# Side-chain changes in a nanobody modelled against RecX

The nanobody covered a mostly helical face of regulatory protein RecX from Chloroflexota, where aromatic and aliphatic side chains lay among polar and charged ones. All structures and binding outcomes here were computed, and none was measured.

Target sequence, possibly a single domain: MRKLTDDATPQHCLNVAYHYLTYRARSEVELRQYLHKRGFGDEVVGEIITRLKEQGLIDDVAFAQFWRDSRLSSKPRSKRLISQELKEKKVAEDTIKQVTNDIDDEESAYKLACCRVHMLAHLDYPDFQRRLSNYLAYRGFSYDVIRQTVSRLWKEKQSRT

Starting nanobody: QVKLQESGGGLVQPGGSLRLSCASSVPITSFNSVGWYRQAPGKQRELVAGIIGRGRIIYADSVKGRFTISRDDAKNTVFLQMNSLTTEDTAVYYCNAKRWPGFRSQEYWGQGTQVTVSS

Here is the predicted structure of the unmutated complex.
């Protein structure tokens, strides 16, 4: 397999970055890490990042919105977990607060729990509570949200019979 | 099923112009990015121009100032206006579109249209 360092020119780095950006929004840190992984050195990467910022192609607000929406789809994560992930991507605290402020953890936990409840329908309450609680905790939901969600779904299960 | 169909390629003299069109069987607004790639004989396919997200436009340096990408959402069509063509622009030009629902990326290509710049 050919080494990327054989094509380490700034133009090649820019073309690689452009292609990577066509797949989805990226944070500045994510793009730096990718370009380093592809074998580009610090000086070339720094030059390209500066240029992409000037072009508006690196936009951590747009990235944070993309990340939030992705983490809230089919298997929602909690506000706290999403905020932590954005912090790890070096998104500014004010931007994190702005993009996560409207997340409704109660609704997210309910949506997530509904994906699992069919597999737990045969359990008595203690086992139902324990398994569903662990599933929600793994996704970063708080104790209070978990308790409310488990109680709600147990009540709904009993009403259905 | 998503289908992309290019048109507008052909033979043109150096310094001439061509306008490529890419018709989509689904609304262009359903994609997160649309764009044009090209592949010359013996070379790797390269990005020529793209529209990402809410209208951020990129161009390869080799075409900047000469090519203009645009889209018409009402006609479900992406365009590439190519001016001041040189023999180095000779390639098969491909329309590309991507969706990224969550972290899964779905990618679609047209069949390509030949552009030949020759005297």
């Amino acid at each position: 397999m050919r080494k990327l360092t054989d094509d380490a020119t700034p133009q090649h780095c820019l073309n690689v970055a452009y292609h990577y950006l066509t797949y989805r929004a990226r944070s500045e840190v994510e793009l730096r890490q990718y370009l380093h992984k592809r074998g580009f050195g610090d000086e070339v990467v720094g030059e390209i990042i500066t240029r992409l910022k000037e072009q508006g192609l690196i936009d951590d607000v747009a990235f944070a919105q993309f990340w939030r929406d992705s983490r809230l789809s089919s298997k929602p994560r909690s506000k706290r977990l999403i905020s932590q992930e954005l912090k790890e991507k070096k998104v500014a605290e004010d931007t994190i607060k702005q993009v996560t402020n409207d997340i409704d953890d109660e609704e997210s936990a309910y949506k997530l729990a509904c994906c699992r409840v069919h597999m737990l329908a045969h359990l008595d309450y203690p086992d139902f509570q324990r398994r569903l609680s662990n599933y929600l905790a793994y996704r970063g939901f708080s104790y209070d949200v978990i308790r409310q969600t488990v109680s709600r779904l147990w009540k709904e299960k009993q009403s259905r019979t | 099923q998503v289908k992309l169909q290019e048109s507008g390629g052909g033979l043109v003299q150096p310094g001439g112009s061509l306008r490529l069109s890419c018709a989509s069987s689904v609304p262009i607004t359903s994609f997160n990015s649309v764009g044009w790639y090209r592949q010359a004989p013996g070379k790797q396919r390269e990005l020529v121009a793209g529209i990402i997200g809410r209208g951020r436009i990129i161009y390869a340096d080799s075409v900047k100032g000469r090519f203009t990408i645009s889209r018409d959402d009402a006609k479900n069509t992406v365009f590439l206006q190519m001016n001041s063509l040189t023999t180095e622009d000779t390639a098969v030009y491909y329309c590309n579109a991507k969706r990224w629902p969550g972290f899964r990326s779905q990618e679609y290509w047209g069949q390509g249209t030949q552009v030949t710049v020759s005297s």

Numbering ran sequentially along each chain, without an antibody scheme. At the start, the binder's framework met target Y18, H19 and R51, while CDR2 covered L21, T22 and L57. CDR3 reached from T22, Y23 and R24 to the helix bearing F66, W67, S70 and R71. Each variant was compared with the parent sequence, the best design up to that point.

## K98I and G102S

With K98I and G102S in CDR3, predicted binding dropped. Binder K98 had hydrogen-bonded to target T22 and rested against T22 and Y23, whereas G102 had no stable contact. Isoleucine could not supply that bond, but the variant had no reliable pose, and neither change could be blamed alone.

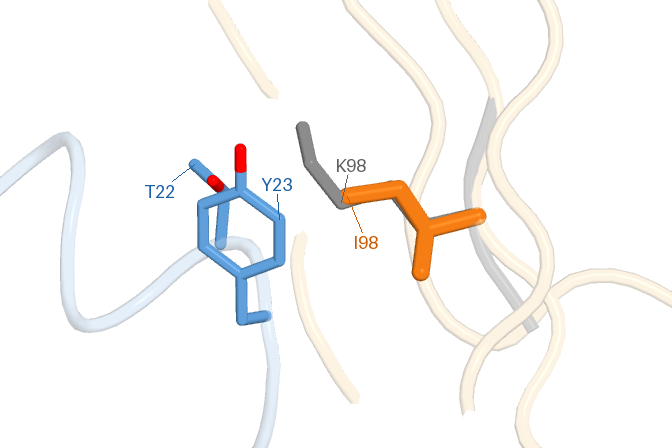
K98I near target T22 and Y23, with the variant overlaid on the earlier pose (old side chain gray, new orange, target residues blue). Each close-up shows one of several predicted models, with close polar atoms joined by dashes; some don't hold up in repeat predictions, and the text doesn't count them.

## K98R

Computed binding by the K98R variant trailed that of the parent sequence. Arginine kept the positive charge beside target T22 and Y23, although with a broader tip. No dependable pose emerged, so contacts could not explain the decline.

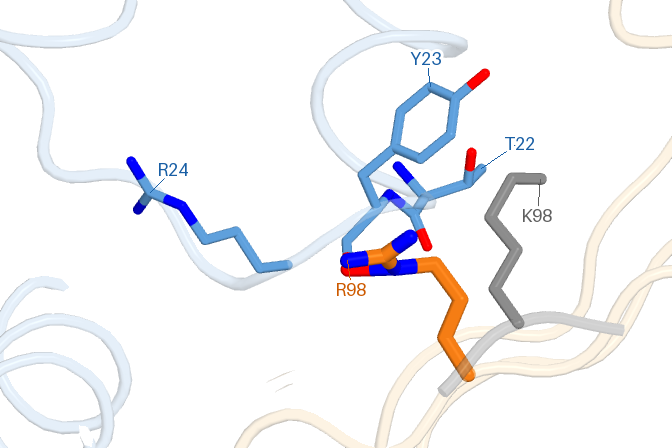
K98R with target T22, Y23 and R24.

## S33E and I58L

The variant carrying S33E and I58L was a weaker predicted binder than its parent. In CDR1, S33 had hydrogen-bonded to the backbone of target T22, and in CDR2, I58 had lain against target Y18 and L57. Glutamate may have been too long for the serine's place, but the pose was uncertain and the changes were not separated.

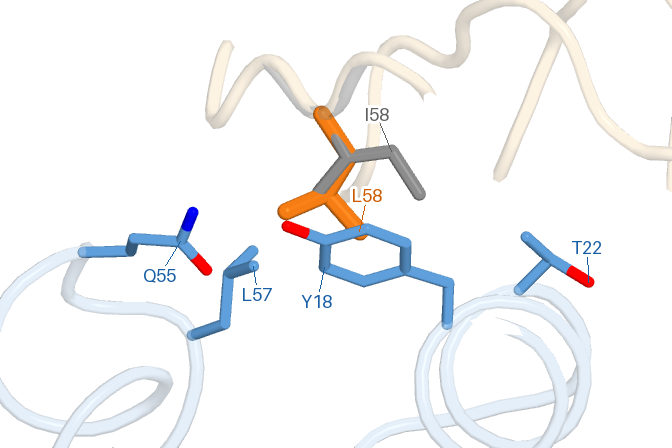
I58L overlaid on the earlier pose, with target Y18, T22, Q55 and L57.

## S33K and E107K

After S33K and E107K, modelled binding deteriorated. These changes replaced the small serine at the target's T22 backbone and reversed the charge of a CDR3 glutamate that had touched and hydrogen-bonded to target Y23. Either could have mattered, and the model found no convincing placement.

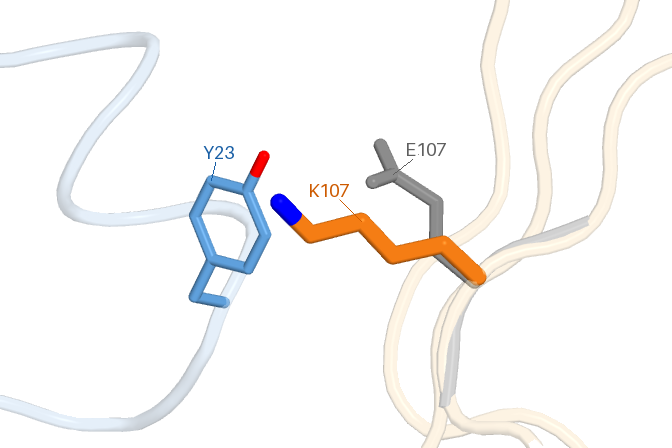
E107K overlaid on the earlier pose, beside target Y23.

## S105T

Modelled in complex with the target, the S105T variant appeared a much stronger binder. Both residues at this CDR3 position leaned on target Y23, and binder I52 gained contact with target L57. Threonine retained the hydroxyl and added a methyl group, which may have improved the fit or steadied the loop. S105T entered the parent sequence.

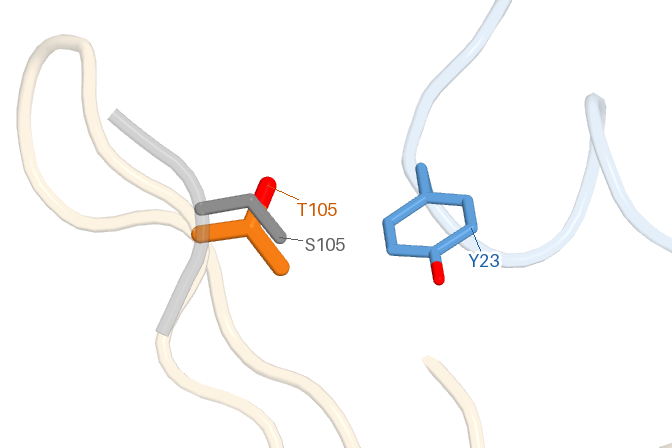
S105T beside target Y23.

## W100D and G102L

Given W100D and G102L in CDR3, predicted binding fell. The tryptophan had lain across target Y23, R24 and F66, whereas aspartate made only a salt bridge with R24. L102 found no lasting partner where glycine had grazed target S70, and binder E107 lost its hold on Y23. The salt bridge was probably a poor trade for the broad ring, although the paired change left this uncertain.

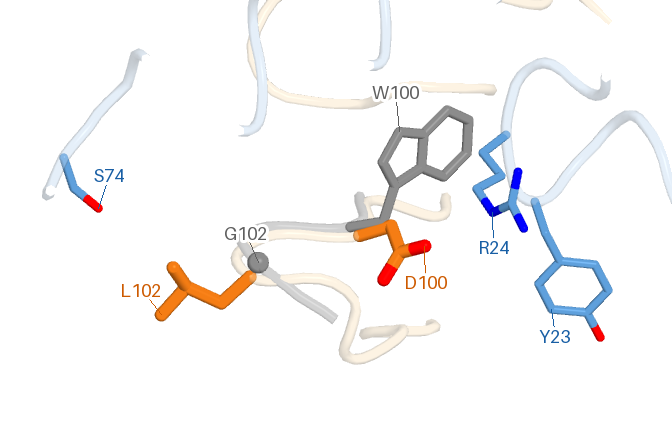
W100D and G102L with target Y23, R24 and S74, the old binder overlaid on the new pose.

## P101R

The P101R variant surpassed the parent sequence in computed binding. Neither residue at this CDR3 position touched the target consistently, though nearby binder F103 gained contact with target R24. Removing proline may have let the loop settle differently, an indirect effect at most. P101R was carried forward.

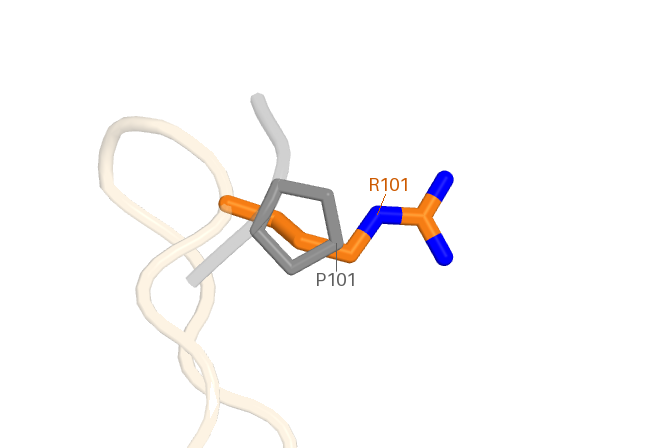
P101R, with no target residue close enough to be drawn.

## T105V

The T105V variant was predicted to bind more weakly than its parent. Valine still touched target Y23 but lacked the hydroxyl with which threonine, in this parent, bonded to the Y23 backbone. Binder W100 also lost its contacts with target T22, and F103 its contact with R24. Together with the serine comparison, this suggested that both the hydroxyl and the methyl group were useful.

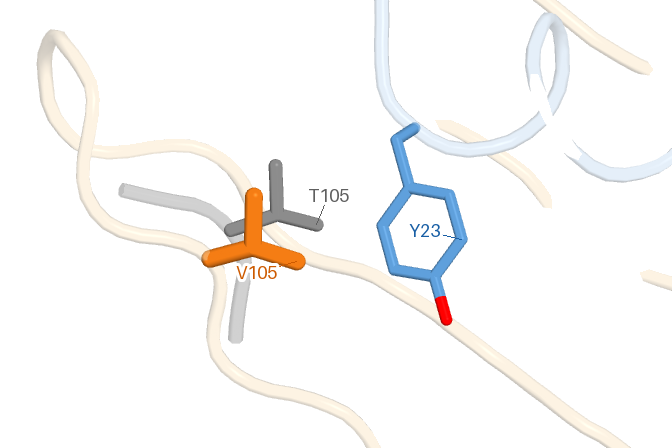
T105V beside target Y23.

## K98S

Modelled binding after K98S deteriorated sharply, and no trustworthy pose remained. Serine was probably too short to reproduce the lysine's hydrogen bond to target T22 and its contact along Y23.

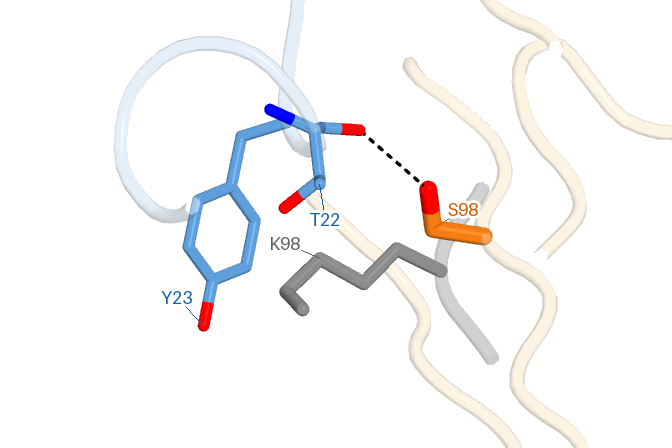
K98S with target T22 and Y23.

## I52L and F103D

With I52L in CDR2 and F103D in CDR3, the variant seemed a stronger binder in the model. Leucine preserved the contacts with target L21 and T22. Aspartate gave up all those that phenylalanine had made with target R24, F66, W67, S70 and R71.

Elsewhere, binder R54 gained a hydrogen bond to the backbone of target G56 and contact with A62, while W100 left T22 and met F66. This rearrangement may have outweighed the lost ring, but neither change could take the credit alone. Both joined the parent sequence.

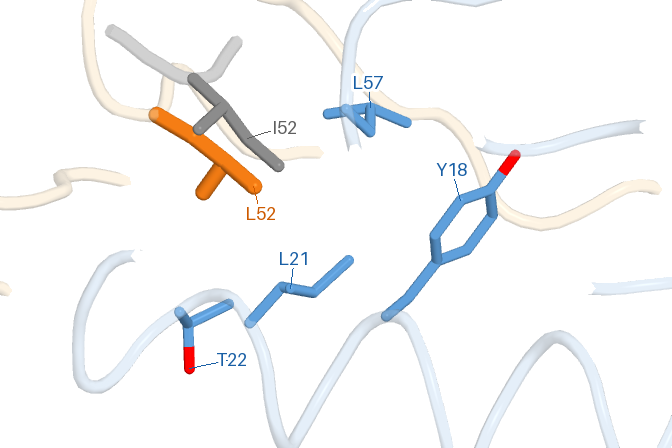
I52L among target Y18, L21, T22 and L57.

## K98G

With K98G, predicted binding dropped steeply. Glycine only brushed target T22 and Y23, and hydrogen bonds from binder Y37, W100 and T105 to target H19, S70 and Y23, respectively, disappeared. New contacts, including a salt bridge from binder D103 to target R71, did not compensate. A long side chain here appeared to support the surrounding interface.

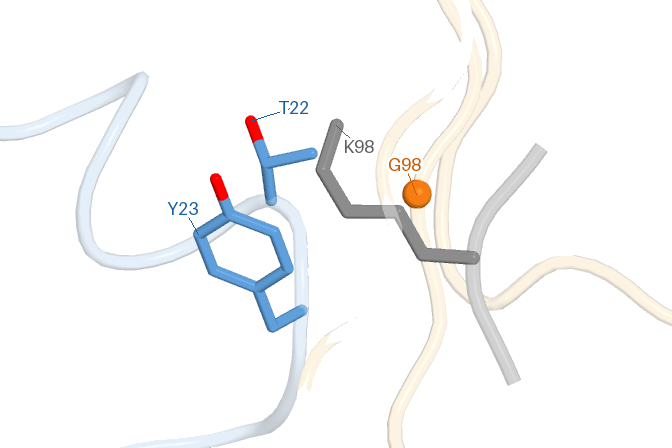
K98G with target T22 and Y23.

## K98R on the updated parent

Computed binding by the K98R variant now resembled that of the parent sequence. Arginine kept the hydrogen bond to target T22 and the contacts with T22 and Y23, although binder Y37 lost its bond to H19 and binder D61 its salt bridge to R51. Given the earlier decline, tolerance of arginine apparently depended on the rest of the binder. Lysine stayed.

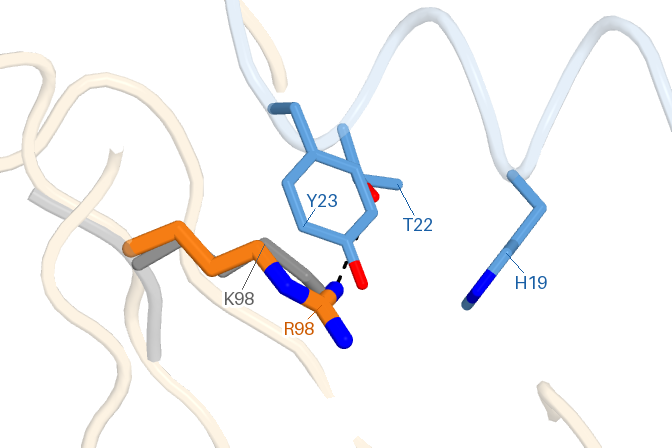
K98R with target H19, T22 and Y23.

## I58Y

The I58Y variant was about equal to its parent in predicted binding. Tyrosine stayed against target Y18 but exchanged L57 for T22, while binder L52 picked up L57. This patch seemed to accommodate a ring without rewarding it, and isoleucine was retained.

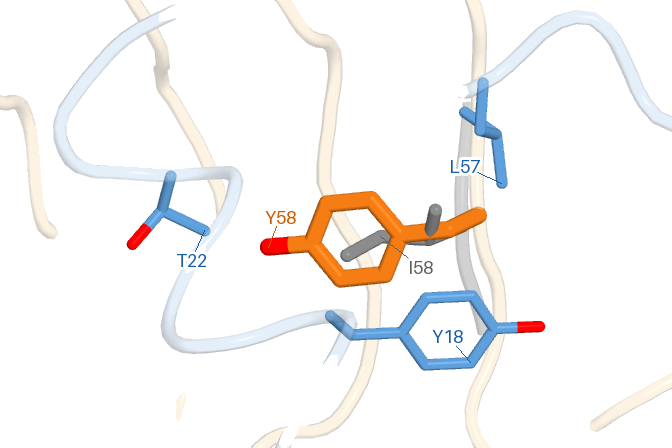
I58Y with target Y18, T22 and L57.

## Y59D

After Y59D in CDR2, modelled binding remained comparable. Both side chains only skimmed target Y18, which probably explained why so large a chemical difference mattered little. The change was not kept.

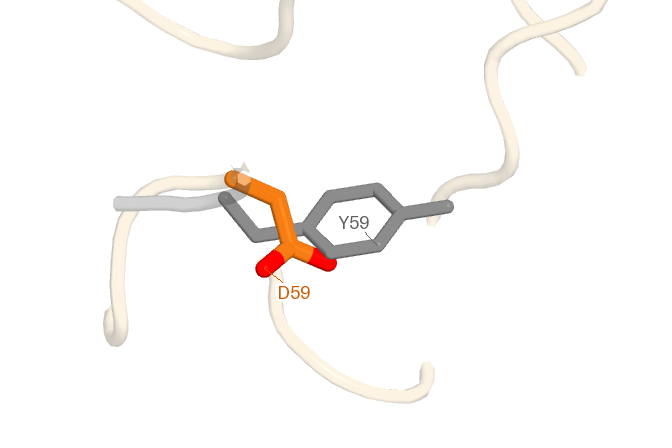
Y59D, with no target residue near enough to be drawn.

## I58V and W100S

The variant with I58V and W100S appeared a weaker binder in the modelled complex. Valine maintained the contacts with target Y18 and L57. Serine bonded to the target's Y23 backbone but surrendered the tryptophan's contacts with R24, F66 and W67 and its hydrogen bond to S70. Binder T105 also lost its bond to Y23. The missing ring was the likelier cause, though it was not tested alone.

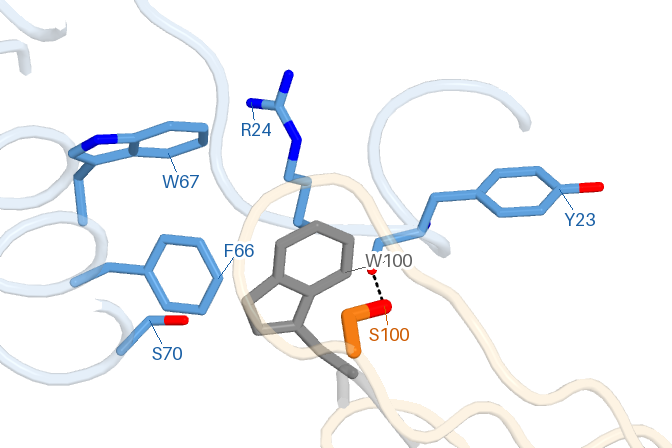
W100S with target Y23, R24, F66, W67 and S70.

## The final design

The best design combined I52L, P101R, F103D and S105T. It was predicted to bind far better than the start, with a confidently modelled interface.

Final nanobody: QVKLQESGGGLVQPGGSLRLSCASSVPITSFNSVGWYRQAPGKQRELVAGILGRGRIIYADSVKGRFTISRDDAKNTVFLQMNSLTTEDTAVYYCNAKRWRGDRTQEYWGQGTQVTVSS

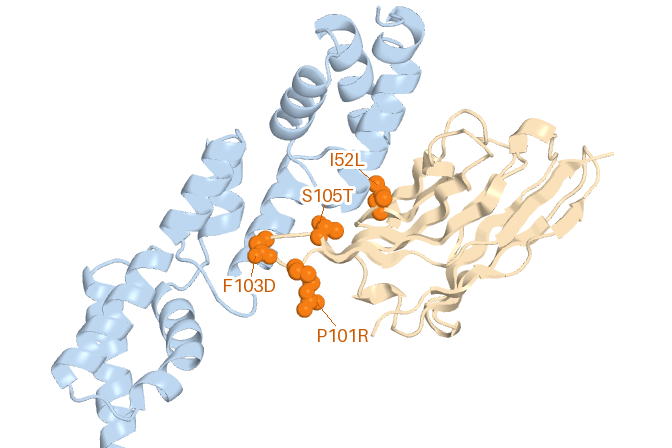
The final complex, with the target pale blue, the binder pale orange and side chains differing from the start as orange spheres.

## What the predictions favored

At target T22 and Y23, the predictions favored a long hydrogen-bond donor at binder position 98, most consistently lysine, and threonine at 105. They also favored keeping binder W100 against target R24, F66 and W67, and small S33 at the T22 backbone, although both inferences rested on paired changes. Hydrophobic side chains at binder 52 and 58 covered target Y18, L21, T22 and L57. Around them, binder Y37 bonded to target H19, R54 and R56 to the G56 backbone, and D61 paired with R51, though none of these was varied.

Arginine was preferred to proline at binder 101, position 59 tolerated aspartate, and the ring at 103 was dispensable alongside I52L. The predictions argued against short side chains at 98, removing the hydroxyl at 105, and probably trading W100 for a small polar residue.